How do you cover a patch of hydrophobic side chains when charged groups sit right beside it? That is the problem posed by this site on a bacterial CRM domain-containing protein. A loop, a strand and a helix present isoleucine, valine and methionine among lysine, arginine and glutamate, and any charge that a binder buries needs compensation for the water it loses.

Here is the target: MKNKLSNIKKKALRKKAYSLKPIVMIGQKGLTETVIAEIDSALNIHELIKIRIRGSDKDERIKQCSQIEQQLNADIVHQIGFITVLYRPAPS

And here is our starting minibinder, 89 residues long: SVLDRLNRAYARYARRKLRREGIDVDAEEFERYNRRVMLREFAREHPELIEEYERRGDEEAEERLQFAFNRFQLRNGERIAREYVRRLQ

Predicted complex (target, then binder):
Amino acid sequence: MKNKLSNIKKKALRKKAYSLKPIVMIGQKGLTETVIAEIDSALNIHELIKIRIRGSDKDERIKQCSQIEQQLNADIVHQIGFITVLYRPAPS
Amino acid sequence: SVLDRLNRAYARYARRKLRREGIDVDAEEFERYNRRVMLREFAREHPELIEEYERRGDEEAEERLQFAFNRFQLRNGERIAREYVRRLQ
Repeated sequence: MKNKLSNIKKKALRKKAYSLKPIVMIGQKGLTETVIAEIDSALNIHELIKIRIRGSDKDERIKQCSQIEQQLNADIVHQIGFITVLYRPAPS
Repeated sequence: SVLDRLNRAYARYARRKLRREGIDVDAEEFERYNRRVMLREFAREHPELIEEYERRGDEEAEERLQFAFNRFQLRNGERIAREYVRRLQ
């Protein structure tokens, strides 16, 4: 059973993410295998990242974020407009 | 700079991977080598993005630079790390 990230932890992570700039973009082609690999690798390297989602309406953005959580076992720390903050700590 | 931050993160990640393989390298020497080679090769591949960022300095130019650099590191980072290890031998 997946442990949910606490609200206190999310708040701390949102603060840390404030100065970050997006390093992966989901473009008009959507959440492709290539983009999924980019996000996975970026999470391996940085653990806390910001991504930009373009070319999607709100419902599609929600679906894409749910897919990222599910496929990559990542947590959504913050989502506002076209920006999503993702967190996945590296294994020890 | 933003590229320096991304590069340092990659270097730490790459060093962790090497350590899991039993290869222990000096953190400062590896980071210095990786920064030099990575930025040089990136500038050769994407001079226009660097020029645009230097000229405009805005968020859009910075984001394009970051997207391209992240992809460049994914394509080239392991090779660059392996080249460093080979030079130690």

Every structure and outcome here comes from computation, with nothing measured at the bench.

Two binder helices meet the target. From helix 1, Tyr10 and Tyr13 lie against the target's Ile45. Helix 4 runs along target residues Lys21 to Met25 and also reaches Glu38 and Arg52. Each trial makes one mutation in the best design so far, which we call the template, and is judged against it.

## Trial 1: Gln66 to Glu

We begin in binder helix 4 with Gln66 to Glu, and the predicted effect is negative. Both side chains rest against the target's Lys21 and Ile23, so the contacts alone don't explain it. Perhaps a charge beside hydrophobic Ile23 costs more than the nearby lysine repays.

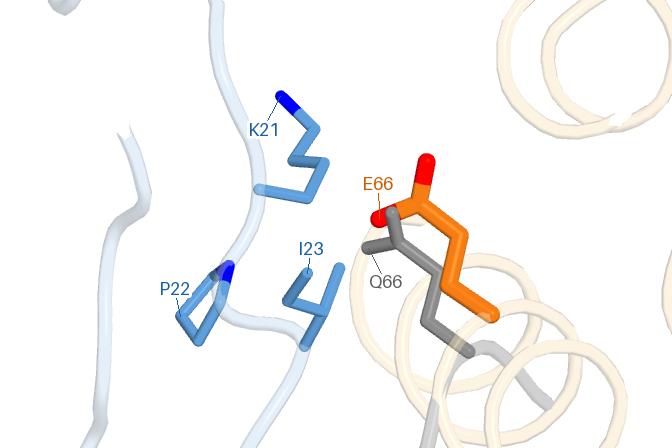
Gln66 to Glu, with the old side chain in gray, the new one in orange, and target residues Lys21, Pro22 and Ile23 in blue. Here and below, any dashes link polar atoms that lie close in one sampled model; the text counts only contacts that most of the models share.

## Trial 2: Arg16 to Thr

In helix 1, Arg16 to Thr has a neutral predicted effect. Arginine only grazes the target's Asn44 and Ile45, and threonine makes no lasting contact, so there seems little to lose. The template stays.

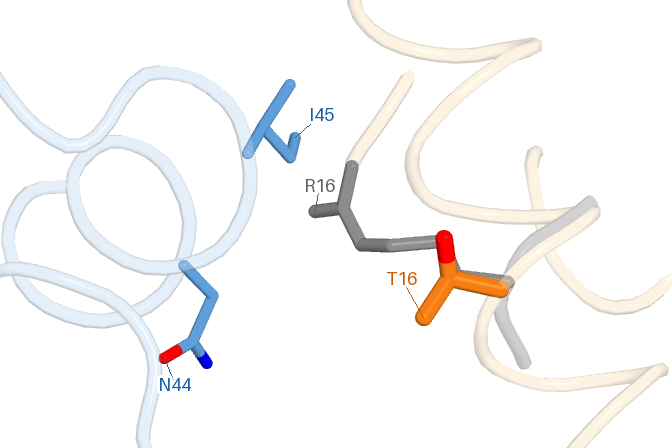
Arg16 to Thr, beside target Asn44 and Ile45.

## Trial 3: Ala9 to Leu

For Ala9 to Leu, also in helix 1, the predicted effect is strongly negative. Alanine sits just within reach of the target's Ile45 and His46. With leucine, the binder cannot be placed reliably, so crowding is a plausible explanation that we cannot check.

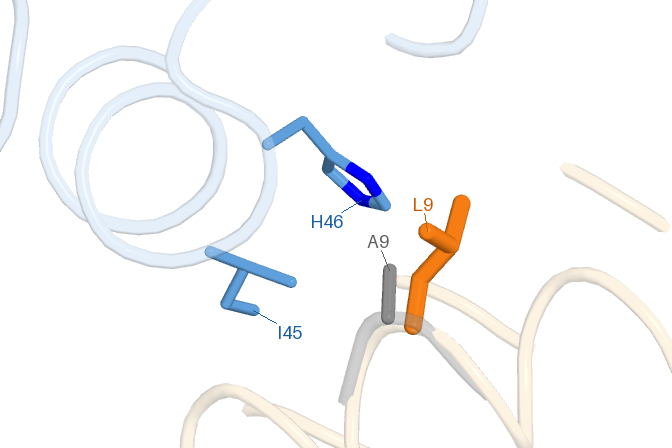
Ala9 to Leu, with target Ile45 and His46.

## Trial 4: Arg5 to Glu

Now we reverse a charge in helix 1, Arg5 to Glu, and the predicted effect is neutral. Arginine brushes the target's Ser19 and Leu20, while glutamate has no consistent partner. That light contact apparently contributes little, and we keep the template.

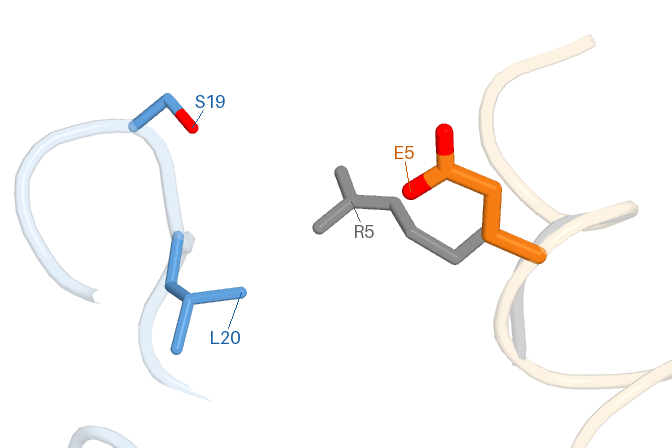
Arg5 to Glu, near target Ser19 and Leu20.

## Trial 5: Gln66 to Lys

Gln66 to Lys gives a strongly negative predicted effect. Where glutamine lies against the target's Lys21 and Ile23, the mutant has no dependable placement. Repulsion from Lys21 may contribute, but glutamate also loses here, suggesting that neither charge suits this position.

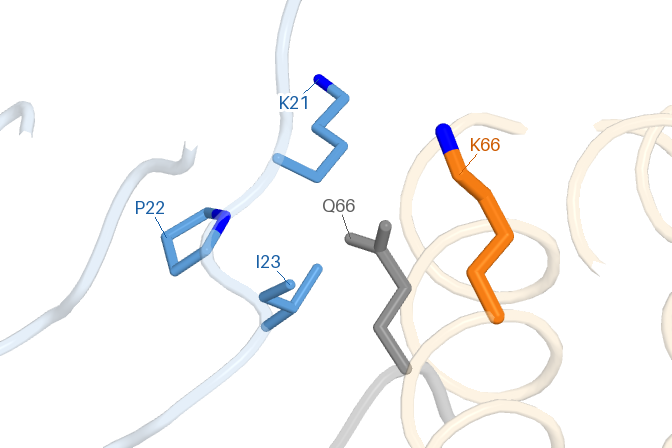
Gln66 to Lys, alongside target Lys21, Pro22 and Ile23.

## Trial 6: Ala9 to His

When we change Ala9 to His, the predicted effect is negative. Yet histidine leans on the target's His46 and hydrogen bonds to it, where alanine hardly reaches. Taken with leucine, this suggests that space is tight and a new bond cannot fully pay for the bulk.

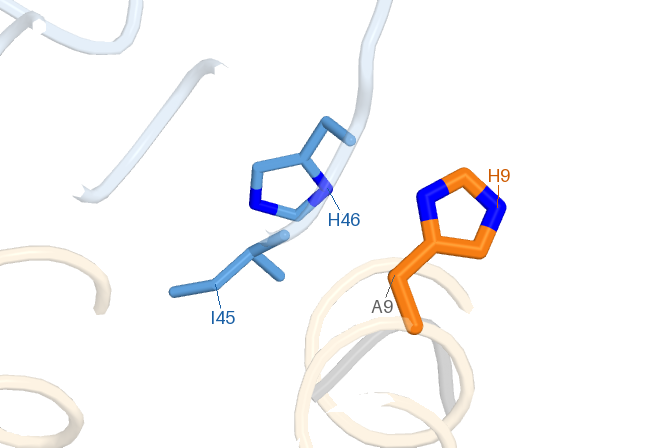
Ala9 to His, next to target Ile45 and His46.

## Trial 7: Tyr13 to Leu

The predicted effect of Tyr13 to Leu, in helix 1, is strongly negative. Tyrosine covers the target's Asn44 and Ile45, and without it the binder's position becomes uncertain. Leucine is hydrophobic too, so the ring's reach or broad face may be what matters.

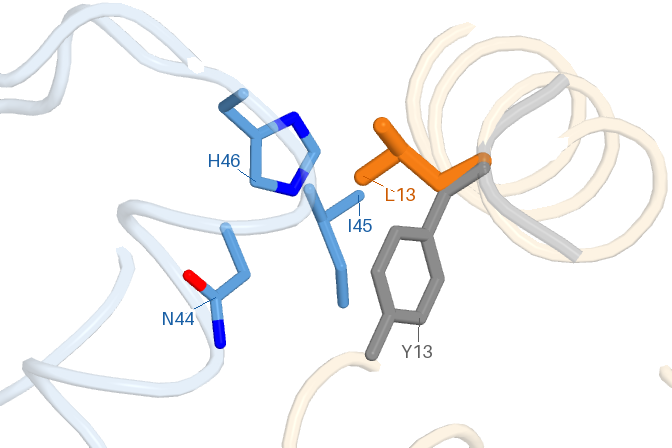
Tyr13 to Leu, overlaid on the earlier design's pose, with target Asn44, Ile45 and His46.

## Trial 8: Ile50 to Val

In helix 3, Ile50 to Val removes a single carbon, and the predicted effect is strongly positive. Neither residue keeps contact with the target, so direct contacts offer no explanation. Elsewhere, binder Asn70 gains a hydrogen bond to target Glu38. Altered packing within the binder might adjust how helix 4 is presented. Val50 joins the template.

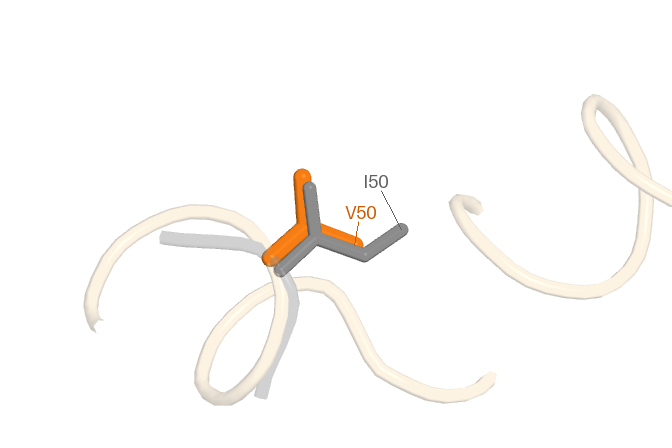
Ile50 to Val, with no target residue near enough to be drawn.

## Trial 9: Gln66 to Trp

On this new template, Gln66 to Trp has a strongly negative predicted effect. Tryptophan keeps glutamine's contact with target Lys21 and adds Pro22, while binder Arg71 gains a salt bridge to Glu38. But the binder's Glu59 loses its salt bridge to Lys21, its Glu63 leaves Pro22, and its Arg5 leaves Leu20. The large ring seems to fit at the expense of other contacts.

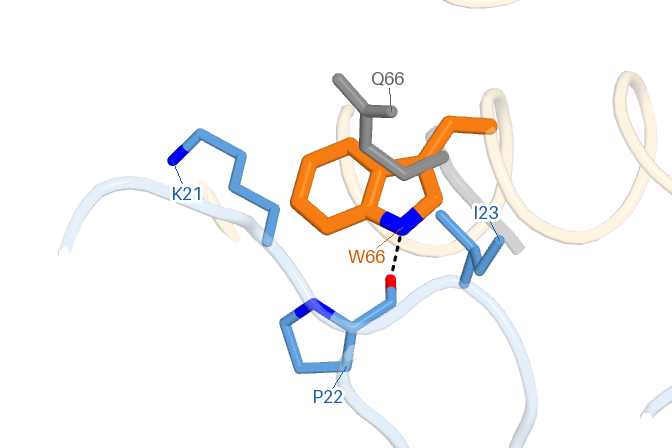
Gln66 to Trp, with target Lys21, Pro22 and Ile23.

## Trial 10: Asn70 to Trp

One turn along helix 4 comes Asn70 to Trp, whose predicted effect is strongly negative. Asparagine touches target Ile23 and hydrogen bonds to its backbone and to Glu38. Tryptophan keeps the Glu38 bond and spreads across Ile23, Ser41, Ala42, Ile45 and His46, but gives up the backbone bond.

Meanwhile, binder Leu6 and Glu63 lose their packing against target Ile23 and Arg52, respectively, and binder Arg71 trades packing for a salt bridge with Glu38. Tryptophan may be too large to let the rest of the interface settle.

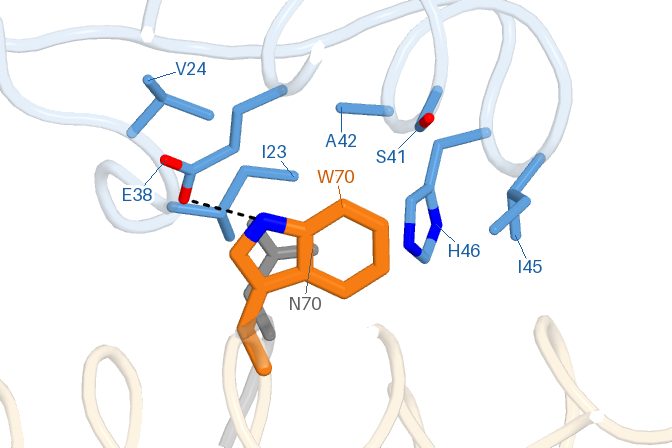
Asn70 to Trp, among target residues including Ile23, Glu38, Ala42 and Ile45.

## Trial 11: Asn70 to Phe

With Asn70 to Phe, the predicted effect is positive. Phenylalanine gives up asparagine's hydrogen bonds and nestles among the target's Ile23, Val24, Ala42 and Ile45. Binder Arg71 gains a salt bridge to Glu38, while binder Leu6 comes away from Ile23. A ring of this size appears to match the hydrophobic patch well enough to outweigh the losses. We carry Phe70 forward.

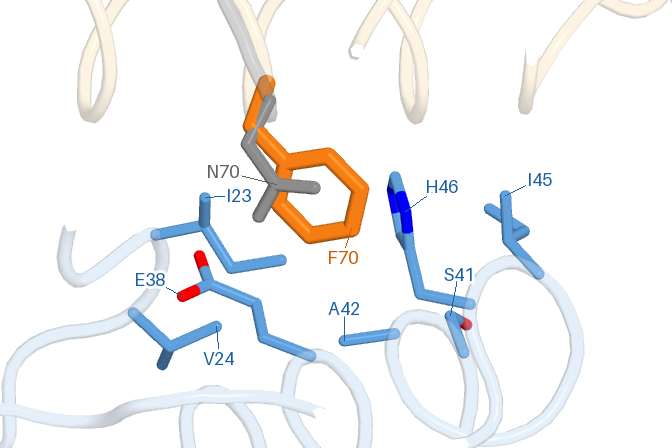
Asn70 to Phe, among target residues including Ile23, Val24, Ala42 and Ile45.

## Trial 12: Tyr10 to Ala

Back in helix 1, the predicted effect of Tyr10 to Ala is strongly negative. Tyrosine presses against target Ile45, which alanine scarcely reaches, and binder Glu63 also loses its packing with Arg52. This ring probably helps seat helix 1 on the target.

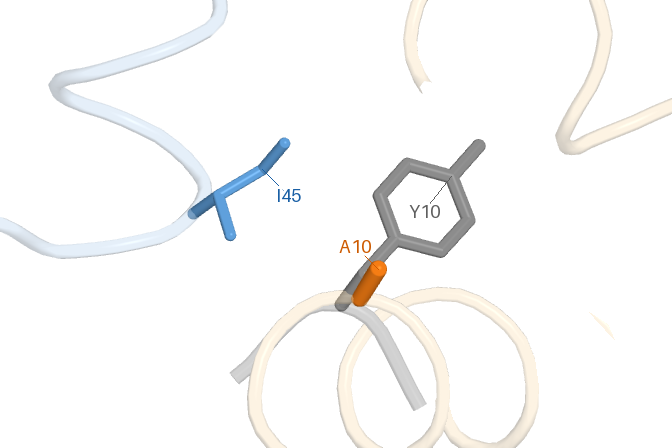
Tyr10 to Ala, beside target Ile45.

## Trial 13: Arg5 to Glu

Arg5 to Glu returns on the current template, with a neutral predicted effect. This time arginine sits against target Leu20, and glutamate lets that contact go. Even this closer contact seems dispensable, and the template is unchanged.

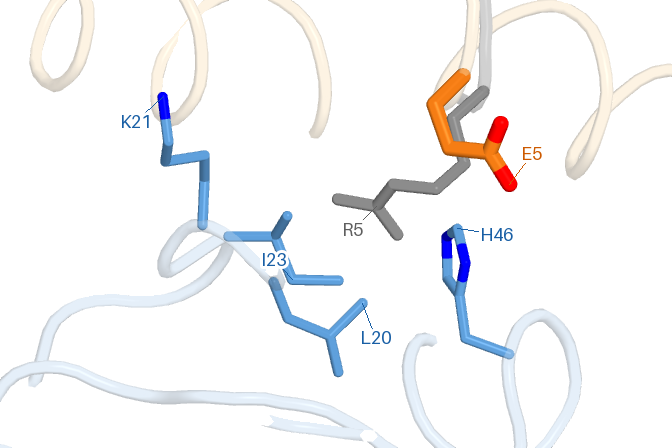
Arg5 to Glu, with target Leu20, Lys21, Ile23 and His46.

## Trial 14: Arg5 to Phe

What about Arg5 to Phe? The predicted effect is neutral. The ring retains target Leu20 and adds His46, but binder Ala9 loses its own contact with His46, so the changes may cancel. Arg5 stays.

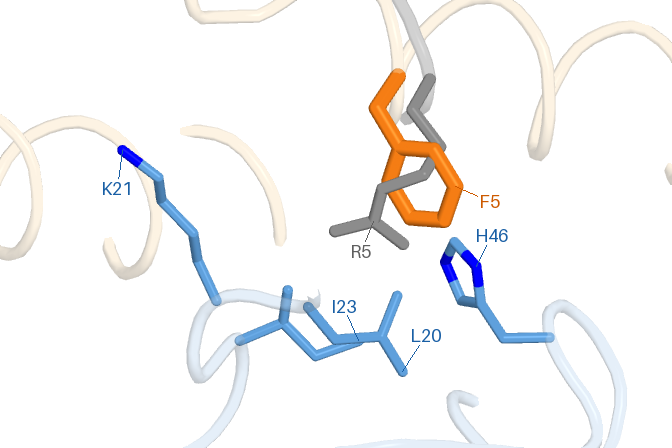
Arg5 to Phe, near target Leu20, Lys21, Ile23 and His46.

## Trial 15: Phe67 to Arg

In helix 4, Phe67 to Arg comes out neutral in its predicted effect. Phenylalanine spans target Pro22 through Met25, and arginine keeps all but Pro22. Binder Glu62 picks up Lys21, while binder Glu63 and Leu74 lose packing against Arg52 and Glu38, respectively. Arginine's hydrocarbon stem may stand in for much of the ring. The template keeps Phe67.

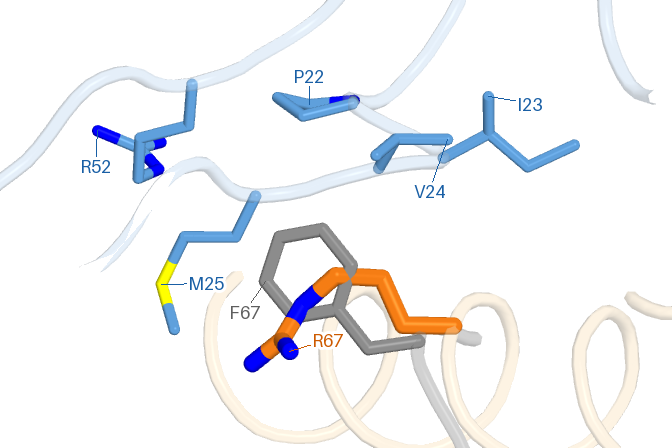
Phe67 to Arg, with target Pro22, Ile23, Val24, Met25 and Arg52.

## Trial 16: Phe70 to Leu

Changing Phe70 to Leu brings a strongly negative predicted effect. Leucine holds on to target Ile23 but loses Val24, Ala42 and Ile45. Recall tryptophan at this position: among these hydrophobic side chains, one seems too large, one too short, and phenylalanine well matched.

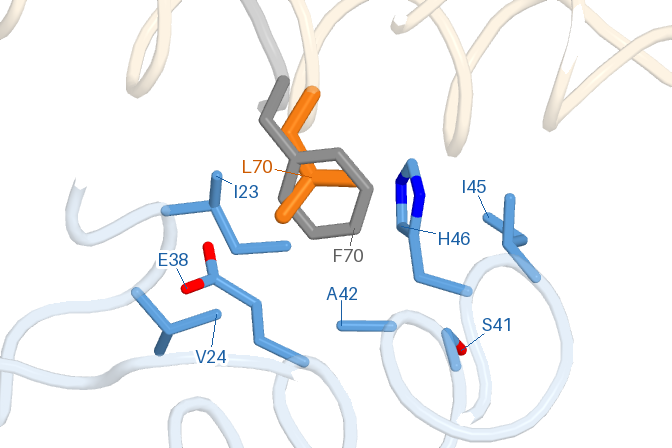
Phe70 to Leu, among target residues including Ile23, Val24, Ala42 and Ile45.

## Trial 17: Gln66 to Leu

For Gln66 to Leu, the predicted effect is positive. Leucine lies against target Lys21, as glutamine does, while binder Leu6 regains Ile23 and binder Glu63 adds a salt bridge to Arg54. A moderately sized, uncharged side chain may suit lysine's hydrocarbon stem, which also fits the losses with glutamate, lysine and tryptophan on earlier templates. Leu66 enters the template.

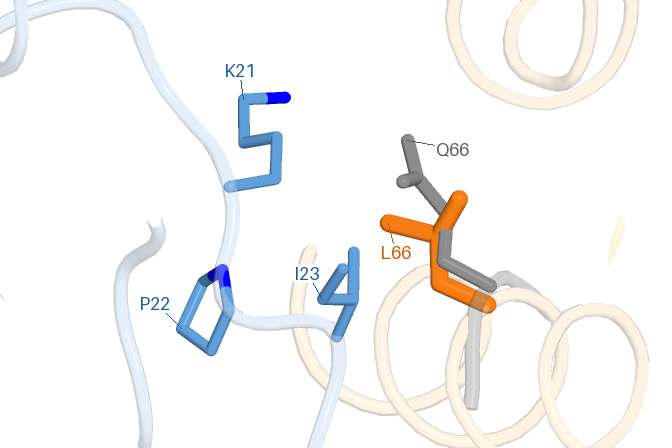
Gln66 to Leu, beside target Lys21, Pro22 and Ile23.

## What this target wants

The best design combines Ile50 to Val, Gln66 to Leu and Asn70 to Phe. Relative to the start, their joint predicted effect is strongly positive, and the interface is modelled with confidence.

Here is its sequence: SVLDRLNRAYARYARRKLRREGIDVDAEEFERYNRRVMLREFAREHPELVEEYERRGDEEAEERLLFAFFRFQLRNGERIAREYVRRLQ

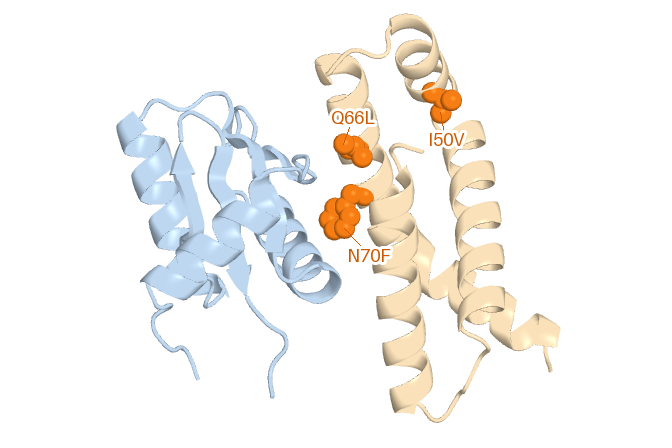
The whole final complex, with the target in pale blue, the binder in pale orange, and side chains that differ from the start as orange spheres.

On binder helix 4, the predictions favor phenylalanine at position 70, bridging the target's Ile23 and Val24 to Ala42 and Ile45, and leucine at 66 against Lys21. Position 67 covers target Ile23 to Met25 with either phenylalanine or arginine. Around them, binder Glu62 pairs with target Lys21 and binder Glu63 with Arg52 and Arg54, although no trial tests those salt bridges directly.

On helix 1, they favor keeping Tyr10 and Tyr13 against target Ile45, with a small alanine at 9, while positions 5 and 16 tolerate the changes tried. Away from the interface, they prefer valine to isoleucine at 50. And they warn against charge or great bulk at 66, leucine or tryptophan at 70, a larger residue at 9, and trimming either tyrosine to an aliphatic side chain.